Computed effects of nanobody mutations at a nucleoside diphosphate kinase surface

Target, nucleoside diphosphate kinase: MERTFLAIKPDGVQRGLVGEIIRRFETKGFTLVGLKFLQVSKELAEQHYGVHRERPFFPSLVEFITSGPVVAMVWEGDGVIASARKIIGATNPLTAEPGTIRGDFGINIGRNLIHGSDAPETAQKEVSLWFTDAELVNWQPHLTPWLHE
Starting nanobody (VHH): QVQLQESGGGLVQAGGSLRLSCATSTHLSSIYEVAWFRQAPGKEREFVAVLLLQTGKTDYANSVKNRFTISRDNAKNTVYLQMNSLKPEDTAVYYCAAIDADDYDENNMDFDNWGQGTQVTVSS

Modelled complex:
Amino acid sequence: MERTFLAIKPDGVQRGLVGEIIRRFETKGFTLVGLKFLQVSKELAEQHYGVHRERPFFPSLVEFITSGPVVAMVWEGDGVIASARKIIGATNPLTAEPGTIRGDFGINIGRNLIHGSDAPETAQKEVSLWFTDAELVNWQPHLTPWLHE
Amino acid sequence: QVQLQESGGGLVQAGGSLRLSCATSTHLSSIYEVAWFRQAPGKEREFVAVLLLQTGKTDYANSVKNRFTISRDNAKNTVYLQMNSLKPEDTAVYYCAAIDADDYDENNMDFDNWGQGTQVTVSS
């Protein structure tokens, strides 16, 4: 079963959007399998953005993600990686479609509320980086017959 | 999708100066990032300079720091690379590349939009 990593960034937390963001993935029918509220360490931020270490904006990325607490999540379901990014919306919130998280709540590309994994390989890496196996929950919601043929 | 066209390359003596231009097909406010790269014959393409158009932040490769300056002219939809104190080692094809603001993603910051390149040759 496919899993994706999502993180509600410090701006999403400060704006009081945690509950609304979680609601959108839950009501879509995806299964929550990991959830943490944390202050991101500099070490974790540098590992998360590590492929960008040589880029000029790397220090700004690290500074922002560590500027306040985040909500880290792992969601499970068929096609969850691509579906989550559709729910999140386009990277530039001003051009993101209404009905998406960014389209409904964002107005600035540098304050775009939430991160989602972009591909299966990236998702596996981000899940393993942010969560231990003990922090992930294996469970089966009883709603599966009503979501899947 | 933004289209990019470089100009301003040519032959210059060592110690001289040259300004490259990167004209964009869209207004610079619709672009997240413009960078310059260069590639010498038989070598891998290397980063030279970058401008974040939403914030004005810049950065440079160590080999060109304090000699090259990246800048912009919004009215002309153009990003510039001013190259001073040129050395024979700066000889390369110079490319500009851009990330559209709508295509920017923290996971994938690959440049999808590249110019054709302009030759810079620095003679001793």
């Amino acid at each position: 079963m496919e899993r994706t990593f999502l993180a509600i960034k410090p701006d999403g937390v400060q704006r009081g959007l945690v509950g609304e963001i979680i609601r959108r993935f839950e009501t879509k029918g995806f299964t929550l399998v990991g959830l943490k509220f944390l202050q991101v360490s500099k070490e974790l931020a540098e590992q998360h953005y590590g492929v960008h270490r040589e880029r000029p904006f790397f220090p700004s990325l690290v500074e922002f993600i560590t500027s306040g607490p985040v909500v880290a999540m792992v969601w499970e379901g068929d096609g969850v990686i691509a579906s989550a990014r559709k729910i999140i919306g386009a990277t530039n919130p001003l051009t993101a479609e209404p009905g998406t998280i960014r389209g409904d709540f964002g107005i600035n590309i540098g304050r775009n509320l939430i991160h989602g994994s972009d591909a299966p390989e990236t998702a596996q890496k981000e899940v393993s980086l942010w969560f231990t196996d003990a922090e992930l929950v294996n469970w089966q919601p009883h709603l599966t017959p009503w979501l899947h043929e | 999708q933004v289209q990019l066209q470089e100009s301003g390359g040519g032959l210059v003596q060592a110690g001289g100066s040259l300004r490259l231009s990167c004209a964009t097909s869209t207004h610079l406010s619709s672009i997240y990032e413009v960078a310059w790269f260069r590639q010498a014959p038989g070598k891998e393409r290397e980063f030279v300079a970058v401008l974040l158009l939403q914030t004005g932040k810049t950065d440079y490769a160590n080999s060109v720091k304090n000699r090259f300056t990246i800048s912009r002219d919004n009215a002309k939809n153009t990003v510039y690379l001013q190259m001073n104190s040129l050395k024979p080692e700066d000889t390369a094809v110079y490319y500009c590349a851009a990330i559209d603001a709508d295509d920017y993603d923290e996971n994938n910051m690959d440049f999808d939009n590249w110019g054709q390149g302009t030759q810079v040759t620095v003679s001793s």

Residues were numbered sequentially along each chain as shown, not by an antibody scheme. The poses and the effects of mutations were all computed, inferred from how a structure prediction model rated each interface, and none was measured.

The target site combined a nonpolar patch with polar and charged surroundings. Pro56, Phe57, Leu61 and Ile109 supplied most of the nonpolar surface. Around them lay Arg55, Arg85 and Arg102, the acidic Asp118 and Glu126, and the polar or aromatic His48, Tyr49, His52, Thr91, Asn92 and His115. In the starting pose, binder CDR1 placed Tyr32 on Ile109 and paired Glu33 with Arg55. CDR2 set Val50 on Pro56 and Leu52 on Phe57, while CDR3 supplied most of the polar contacts. Each variant below was built on the running best, which at first was the starting design.

1. Variant 1 carried E106D and M109G, both in CDR3. Computed binding went down, and the starting design remained the running best. Glu106 had formed a salt bridge with target Lys9 and a backbone hydrogen bond to His52, while Met109 had packed against His52, Arg55 and Leu61. The variant's own pose was too uncertain to show what replaced these contacts. Glycine has no side chain to fill the space left by methionine, which may have contributed, but the two mutations were not separated.

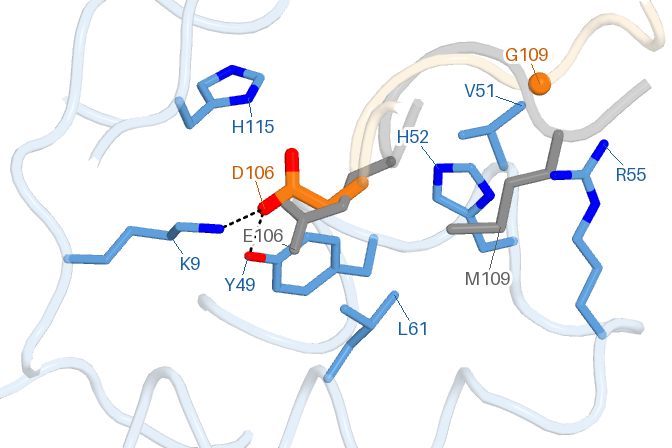
Close-up of E106D and M109G, with the old side chains in gray, the new ones in orange and target residues including Lys9, His52, Arg55 and Leu61 in blue. Here and below, any dashes link polar atoms that lie close in one sampled model; the text counts only contacts that most of the models share.

2. Variant 2 combined V50F and L52A in CDR2 with E106Q in CDR3. The calculation disfavored it, and the running best was unchanged. Val50 had rested on target Pro56, Leu52 on Phe57, and Glu106 had bridged to Lys9. No reliable pose was available for the new side chains. Glutamine is uncharged and could not have kept the salt bridge with Lys9, a plausible part of the loss, though any of the three mutations could have been responsible.

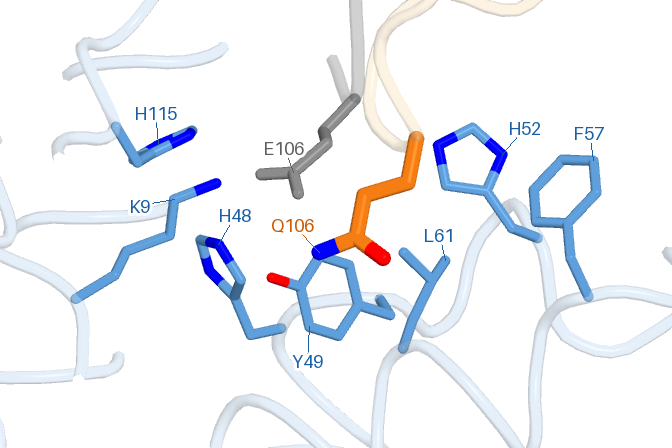
Close-up of E106Q, with the variant laid onto the earlier design's pose and target residues including Lys9, His52 and His115 shown.

3. Variant 3 made a single CDR2 mutation, V50S. The modelled interface deteriorated, so the starting design was kept again. Val50 had packed on target Pro56, and the model did not settle on a dependable position for Ser50. Serine is smaller and more polar than valine, so it probably offered less to the nonpolar proline. Here the drop could be assigned to position 50 alone.

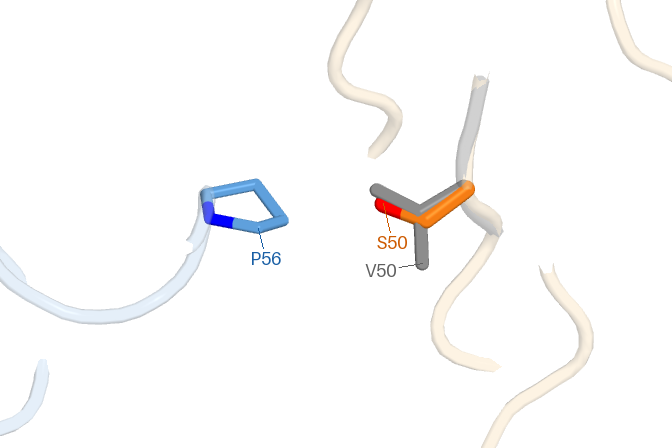
Close-up of V50S, with the variant laid onto the earlier design's pose and target Pro56 shown.

4. Variant 4 introduced A101L, D103E and E106N, all in CDR3. Computed binding went up, and this variant became the running best. Ala101 had made only slight contact with target Asn92 and Ile109, whereas Leu101 packed on Thr91. Asn106 gave up the contacts of Glu106 with Lys9 and His52, and instead hydrogen-bonded to Arg85 and Asp118. Residue 103 had no steady contact before or after. The pose also shifted: Gln54 gained a hydrogen bond to Asn92 and Asp105 one to Thr91, while Asp102 and Tyr104 lost theirs to Thr95 and Thr91. Uncharged asparagine may have sat more easily beside Asp118 than glutamate, but the gain belonged to the set.

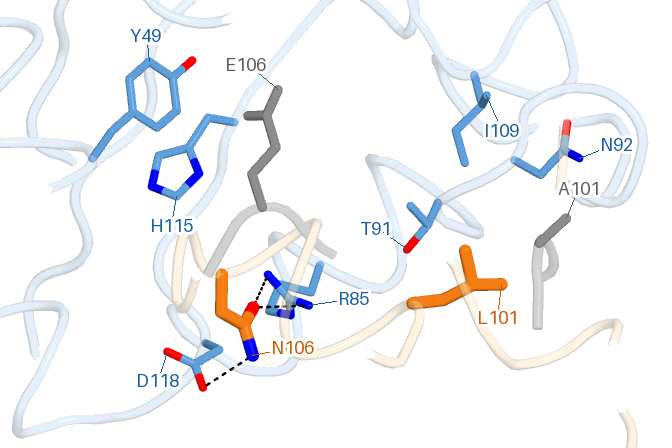
Close-up of A101L and E106N, with target residues including Arg85, Thr91, Ile109 and Asp118 shown.

5. Variant 5 paired Q54E in CDR2 with D110S in CDR3. It was disfavored by the calculation, and variant 4 stayed in place. Gln54 had hydrogen-bonded to target Asn92 and packed on Ile109; Asp110 had both hydrogen-bonded to and packed on His52. The new arrangement could not be read with confidence. Glutamate would have brought a negative charge to nonpolar Ile109, a likely penalty, although the effect of D110S was not isolated.

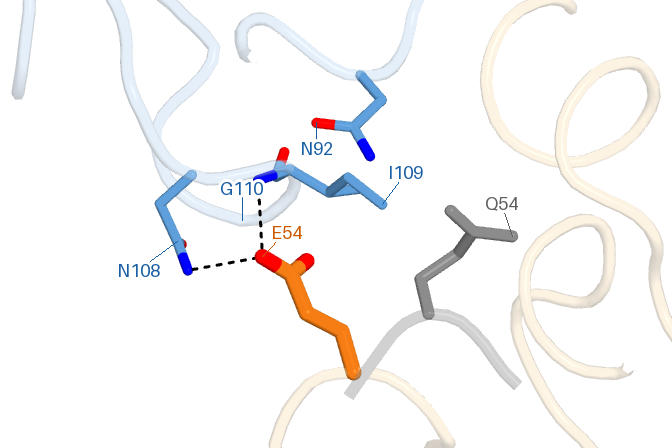
Close-up of Q54E, with target residues including Asn92 and Ile109 shown.

6. Variant 6 joined A97D and Y104W, both in CDR3. The modelled interface improved, and the pair was carried forward. Ala97 had touched nothing steadily, while Asp97 formed a salt bridge with target Arg55. Tyr104 had packed on Thr91 and Ile109; Trp104 kept both and added Phe57, Leu61 and Asn112. The pose moved as well. Glu33 exchanged its salt bridge with Arg55 for packing on Pro56 and Phe57, Tyr32 reached Phe57, and Val50 and Leu52 lost contact with that phenylalanine. Tryptophan's larger aromatic surface probably suited the nonpolar patch, but the two mutations were not tested apart.

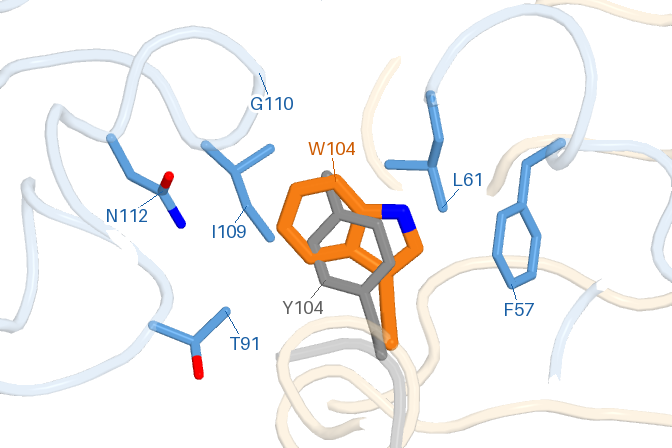
Close-up of Y104W, with target residues including Phe57, Leu61, Thr91 and Ile109 shown.

7. Variant 7 tested D102I alone, in CDR3. Computed binding went down sharply, and variant 6 was retained. Residue 102 made only marginal contact with target Thr91 both before and after. Elsewhere, framework Phe47 no longer packed on Pro56, and Asn107 lost a hydrogen bond to His52. Those losses pointed in the right direction, but the contacts at position 102 itself did not explain so large a fall.

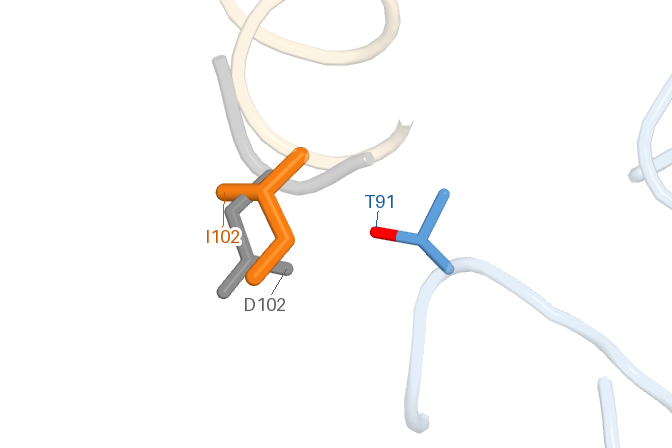
Close-up of D102I, with target Thr91 shown.

8. Variant 8 changed CDR2 with V50I and CDR3 with D97L and D105S. The calculation strongly disfavored the set, leaving the running best as it was. Val50 had packed on target Pro56, Asp97 had bridged to Arg55, and Asp105 had bridged to Arg102 while hydrogen-bonding to Thr91 and Asn112. The replacements had no trustworthy pose. Neither leucine nor serine carries a charge, so both salt bridges were probably lost; the share due to each mutation remained unknown.

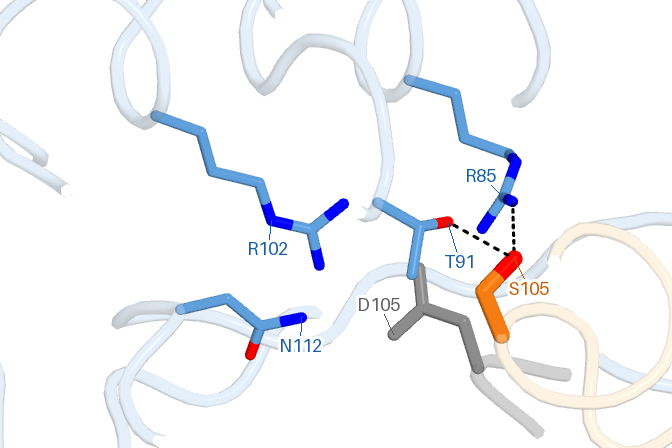
Close-up of D105S, with target residues Arg85, Thr91, Arg102 and Asn112 shown.

9. Variant 9 made one CDR2 mutation, Q54Y. The modelled interface improved, and Tyr54 entered the running best. Since the pose shift in variant 6, Gln54 had made only a glancing contact with target Asn92. Tyr54 packed on Ile109 instead. An aromatic ring is a better match than an amide for a nonpolar isoleucine, which probably accounted for the gain, and no other mutation shared the credit.

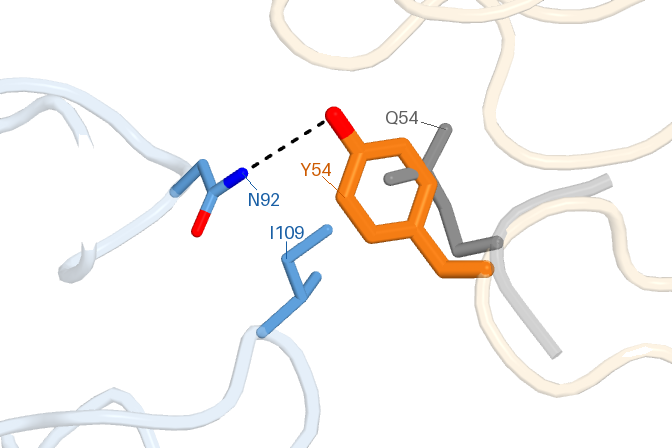
Close-up of Q54Y, with target residues Asn92 and Ile109 shown.

10. Variant 10 brought together Y32W in CDR1 with M109Y and F111Q in CDR3. Computed binding went down sharply, and variant 9 was kept. Trp32 packed on the same target residues as Tyr32, Phe57 and Ile109. Positions 109 and 111 lost only faint contacts with Val51 and Arg55. Asp105 gained a hydrogen bond to Asn112, while framework Phe37 came off Pro56. These modest differences did not account for the size of the drop.

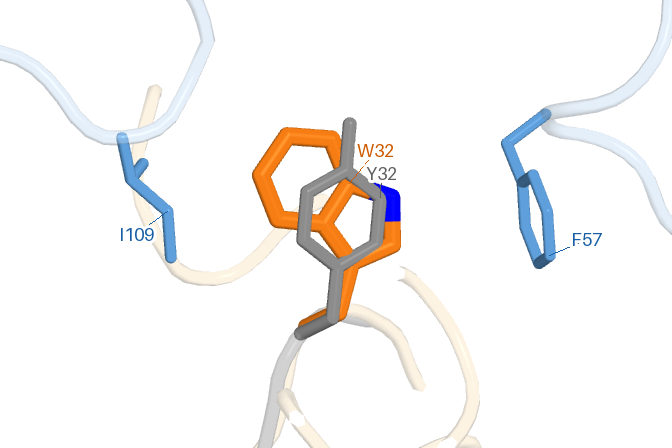
Close-up of Y32W, with target residues Phe57 and Ile109 shown.

11. Variant 11 contained A35L in CDR1 plus N107M and F111W in CDR3. It was strongly disfavored by the calculation and was not carried forward. The side chain of Asn107 had hydrogen-bonded to target His48, His52 and Glu126. Met107 packed on His48, Tyr49, Val51, His115 and Thr122 but recovered none of those bonds, keeping only the backbone one to Asp118. Leu35 gained packing on Pro56, Glu33 regained a salt bridge with Arg55, and Trp111 stayed marginal. Methionine is a poor substitute for asparagine's hydrogen bonding, a likely factor in a result that three mutations shared.

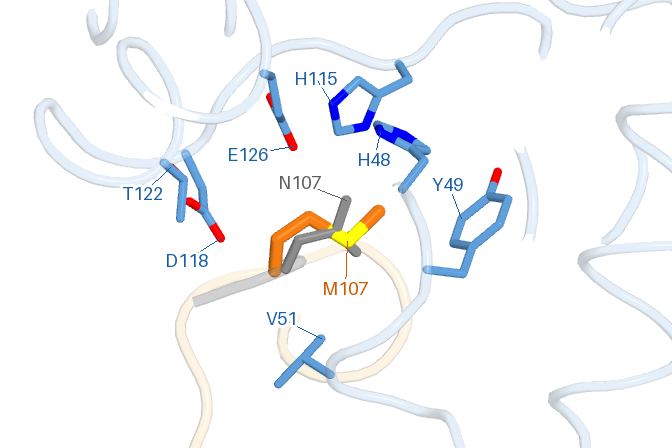
Close-up of N107M, with target residues including His48, Tyr49, His115 and Glu126 shown.

12. Variant 12 tested N107Y by itself, in CDR3. The modelled interface deteriorated greatly, and the running best kept Asn107. Tyr107 packed on target Tyr49, Val51, His52 and His115 and held the backbone hydrogen bond to Asp118, but the side-chain hydrogen bonds to His48, His52 and Glu126 disappeared. A new salt bridge between Asp105 and Arg85 did not offset this. The extra aromatic surface apparently could not compensate for the lost polar contacts.

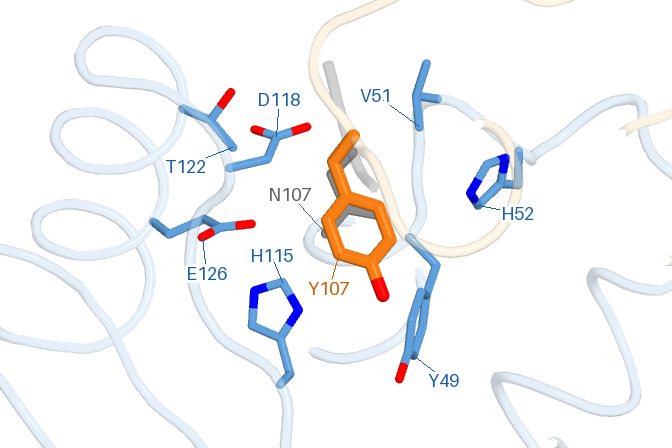
Close-up of N107Y, with target residues including Tyr49, His52, His115 and Glu126 shown.

13. Variant 13 carried Y54T in CDR2 alongside N106Y and N107D in CDR3. Computed binding fell far below that of the running best, which was unchanged. Tyr54 had packed on target Ile109. Asn106 had contacted His52, Arg85 and Asp118, and Asn107 had hydrogen-bonded to His48, His52, Asp118 and Glu126. No firm pose emerged for the replacements. Aspartate at 107 would have placed a negative charge near Asp118 and Glu126, a probable source of repulsion, but the three effects could not be divided.

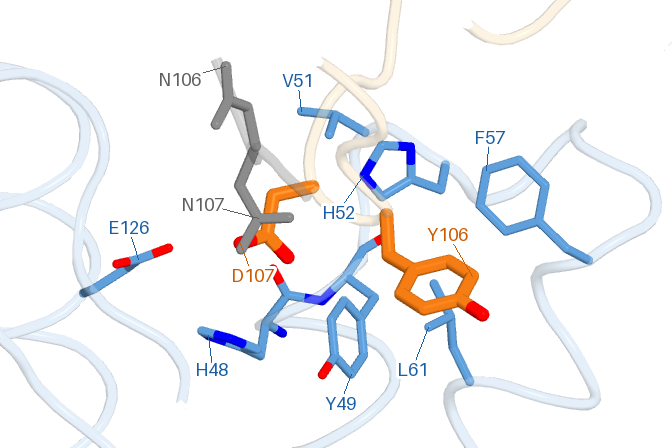
Close-up of N106Y and N107D, with the variant laid onto the earlier design's pose and target residues including His48, His52 and Glu126 shown.

14. Variant 14 altered CDR3 at three places: A98R, I99M and D105P. The calculation strongly disfavored the combination, so variant 9 remained. Ala98 had barely met target Arg55, Ile99 had packed on Arg55 and Phe57, and Asp105 had held a salt bridge with Arg102 and a hydrogen bond to Thr91. The new contacts were not resolved. Proline has no charge to offer Arg102, which may explain part of the loss.

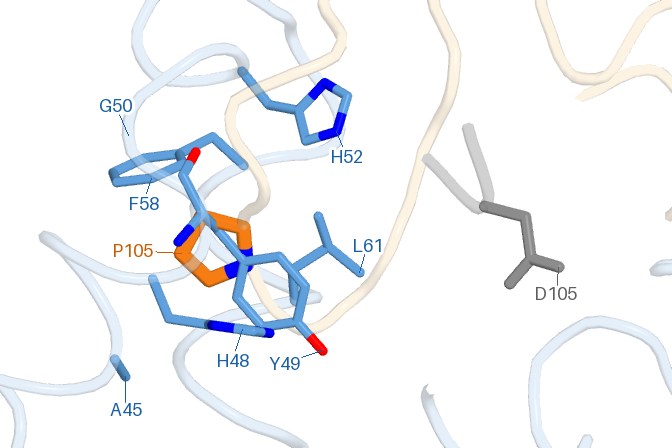
Close-up of D105P, with the variant laid onto the earlier design's pose and target residues including His48, Tyr49, His52 and Leu61 shown.

15. Variant 15 combined E33M in CDR1 with E103S and D105Q in CDR3. The modelled interface deteriorated greatly, and none of the three was kept. Glu33 had packed on target Pro56 and Phe57, Glu103 had only brushed His52, and Asp105 had bridged to Arg102. What the new residues did was unclear from the prediction. Glutamine is polar but neutral, so losing the charge pairing with Arg102 was a reasonable, unproven explanation.

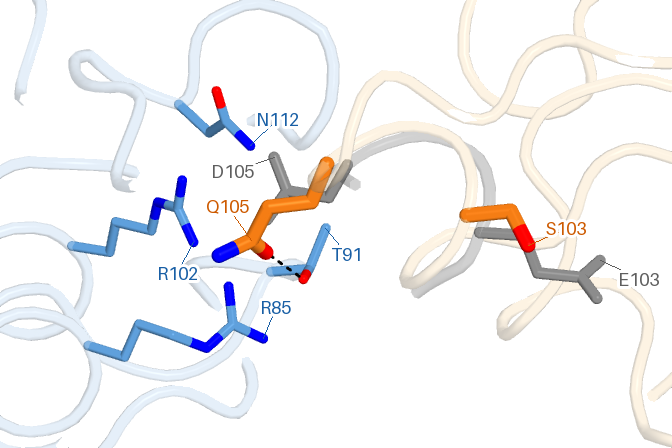
Close-up of E103S and D105Q, with target residues Arg85, Thr91, Arg102 and Asn112 shown.

16. Variant 16 placed Y32S and E33T in CDR1 and F111L in CDR3. Computed binding went down sharply, and the running best stood. Tyr32 had packed on target Phe57 and Ile109, Glu33 on Pro56 and Phe57, and Phe111 had lightly touched Arg55. The mutated interface lacked a confident pose. Serine has no aromatic ring to cover Phe57 and Ile109, a likely weakness, though the other two mutations may also have counted.

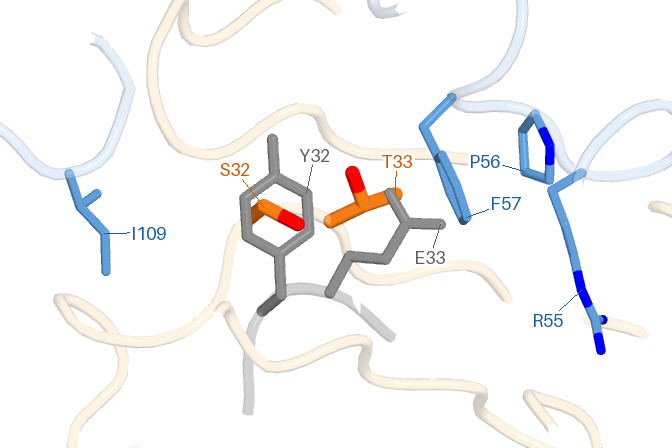
Close-up of Y32S and E33T, with target residues Arg55, Pro56, Phe57 and Ile109 shown.

17. Variant 17 made the single CDR3 mutation N107R. It was strongly disfavored by the calculation, and Asn107 was retained. Arg107 packed only on target Tyr49. All of asparagine's hydrogen bonds were gone, including the backbone one to Asp118, and neighboring Asn108 no longer packed on that aspartate. Arginine's positive charge might have been expected to suit Asp118 and Glu126, yet the model showed no contact with either; its greater size may have been the obstacle.

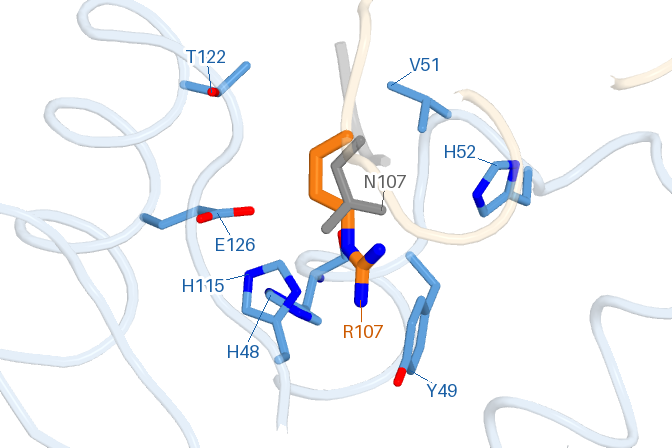
Close-up of N107R, with target residues including His48, Tyr49, His52 and Glu126 shown.

18. Variant 18 combined L101A, W104Y and N106D in CDR3. Computed binding went down sharply, and the running best was left intact. Leu101 had packed on target Thr91 and Ile109, Trp104 on those two plus Phe57 and Leu61, and Asn106 had contacted His52, Arg85 and Asp118. The replacement contacts could not be assigned. The first two mutations both reduced nonpolar surface, which probably hurt, but the contribution of N106D was not separable.

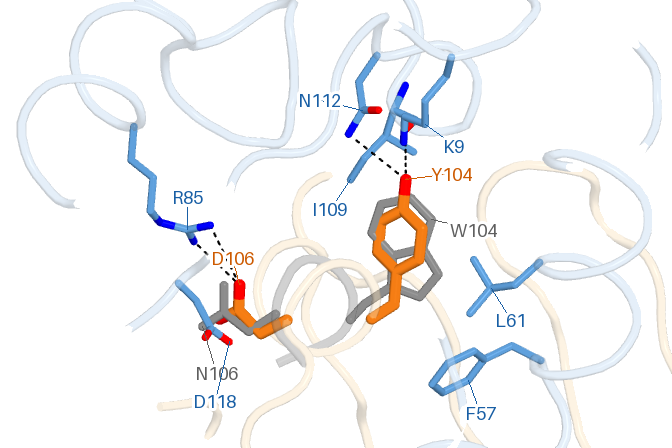
Close-up of W104Y and N106D, with target residues including Phe57, Leu61, Arg85 and Asp118 shown.

The best design overall was variant 9, which differed from the start by Q54Y, A97D, A101L, D103E, Y104W and E106N. Its computed binding was far better than that of the starting design, and its predicted pose was confident.

Final nanobody: QVQLQESGGGLVQAGGSLRLSCATSTHLSSIYEVAWFRQAPGKEREFVAVLLLYTGKTDYANSVKNRFTISRDNAKNTVYLQMNSLKPEDTAVYYCDAIDLDEWDNNNMDFDNWGQGTQVTVSS

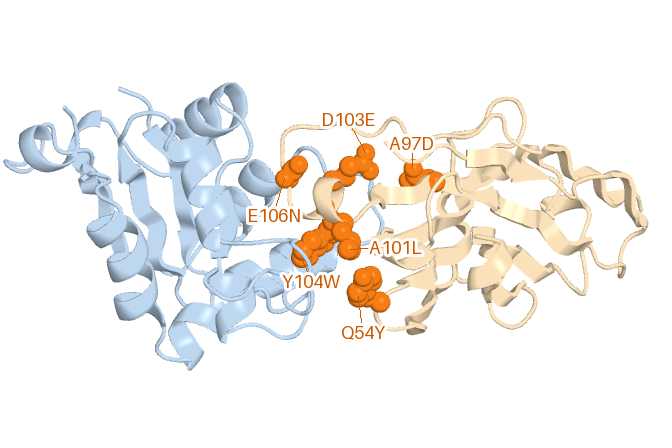
The whole final complex, with the target in pale blue, the binder in pale orange and the side chains that differ from the start as orange spheres.

What this target wants from a binder, according to the predictions, is a nonpolar core bordered by well-placed polar and acidic groups. The clearest lesson came from position 107. Asn107 reached His48, His52 and Glu126 through its side chain, and tyrosine and arginine each caused a large predicted loss when tested alone. Methionine and aspartate also failed, but in combinations. The predictions therefore favored a small, neutral, hydrogen-bonding side chain there, and extra packing surface did not replace it.

Around Ile109, the predictions favored aromatic or nonpolar side chains. Tyr54 improved the interface on its own; Trp104 and Leu101 arrived in favorable combinations, so their separate value was less certain. Tyr32 covered Phe57 and Ile109, but its replacements were tested only in groups. At position 50, a nonpolar side chain against Pro56 was supported by the loss from serine alone, while phenylalanine and isoleucine appeared only in unfavorable sets.

Acidic residues suited the arginines: Asp97 faced Arg55 and Asp105 faced Arg102. Every set that removed either charge was strongly disfavored, though none isolated it. Asn106, between Arg85 and Asp118, looked suitable with the same caution. Asp102 was best left alone, since isoleucine there was costly for reasons the contacts did not reveal. The predictions advised against trading Asn107 for bulk, polar substitution at Val50, and neutralizing the acids that face arginine. Whether any of these designs binds in reality remains unknown.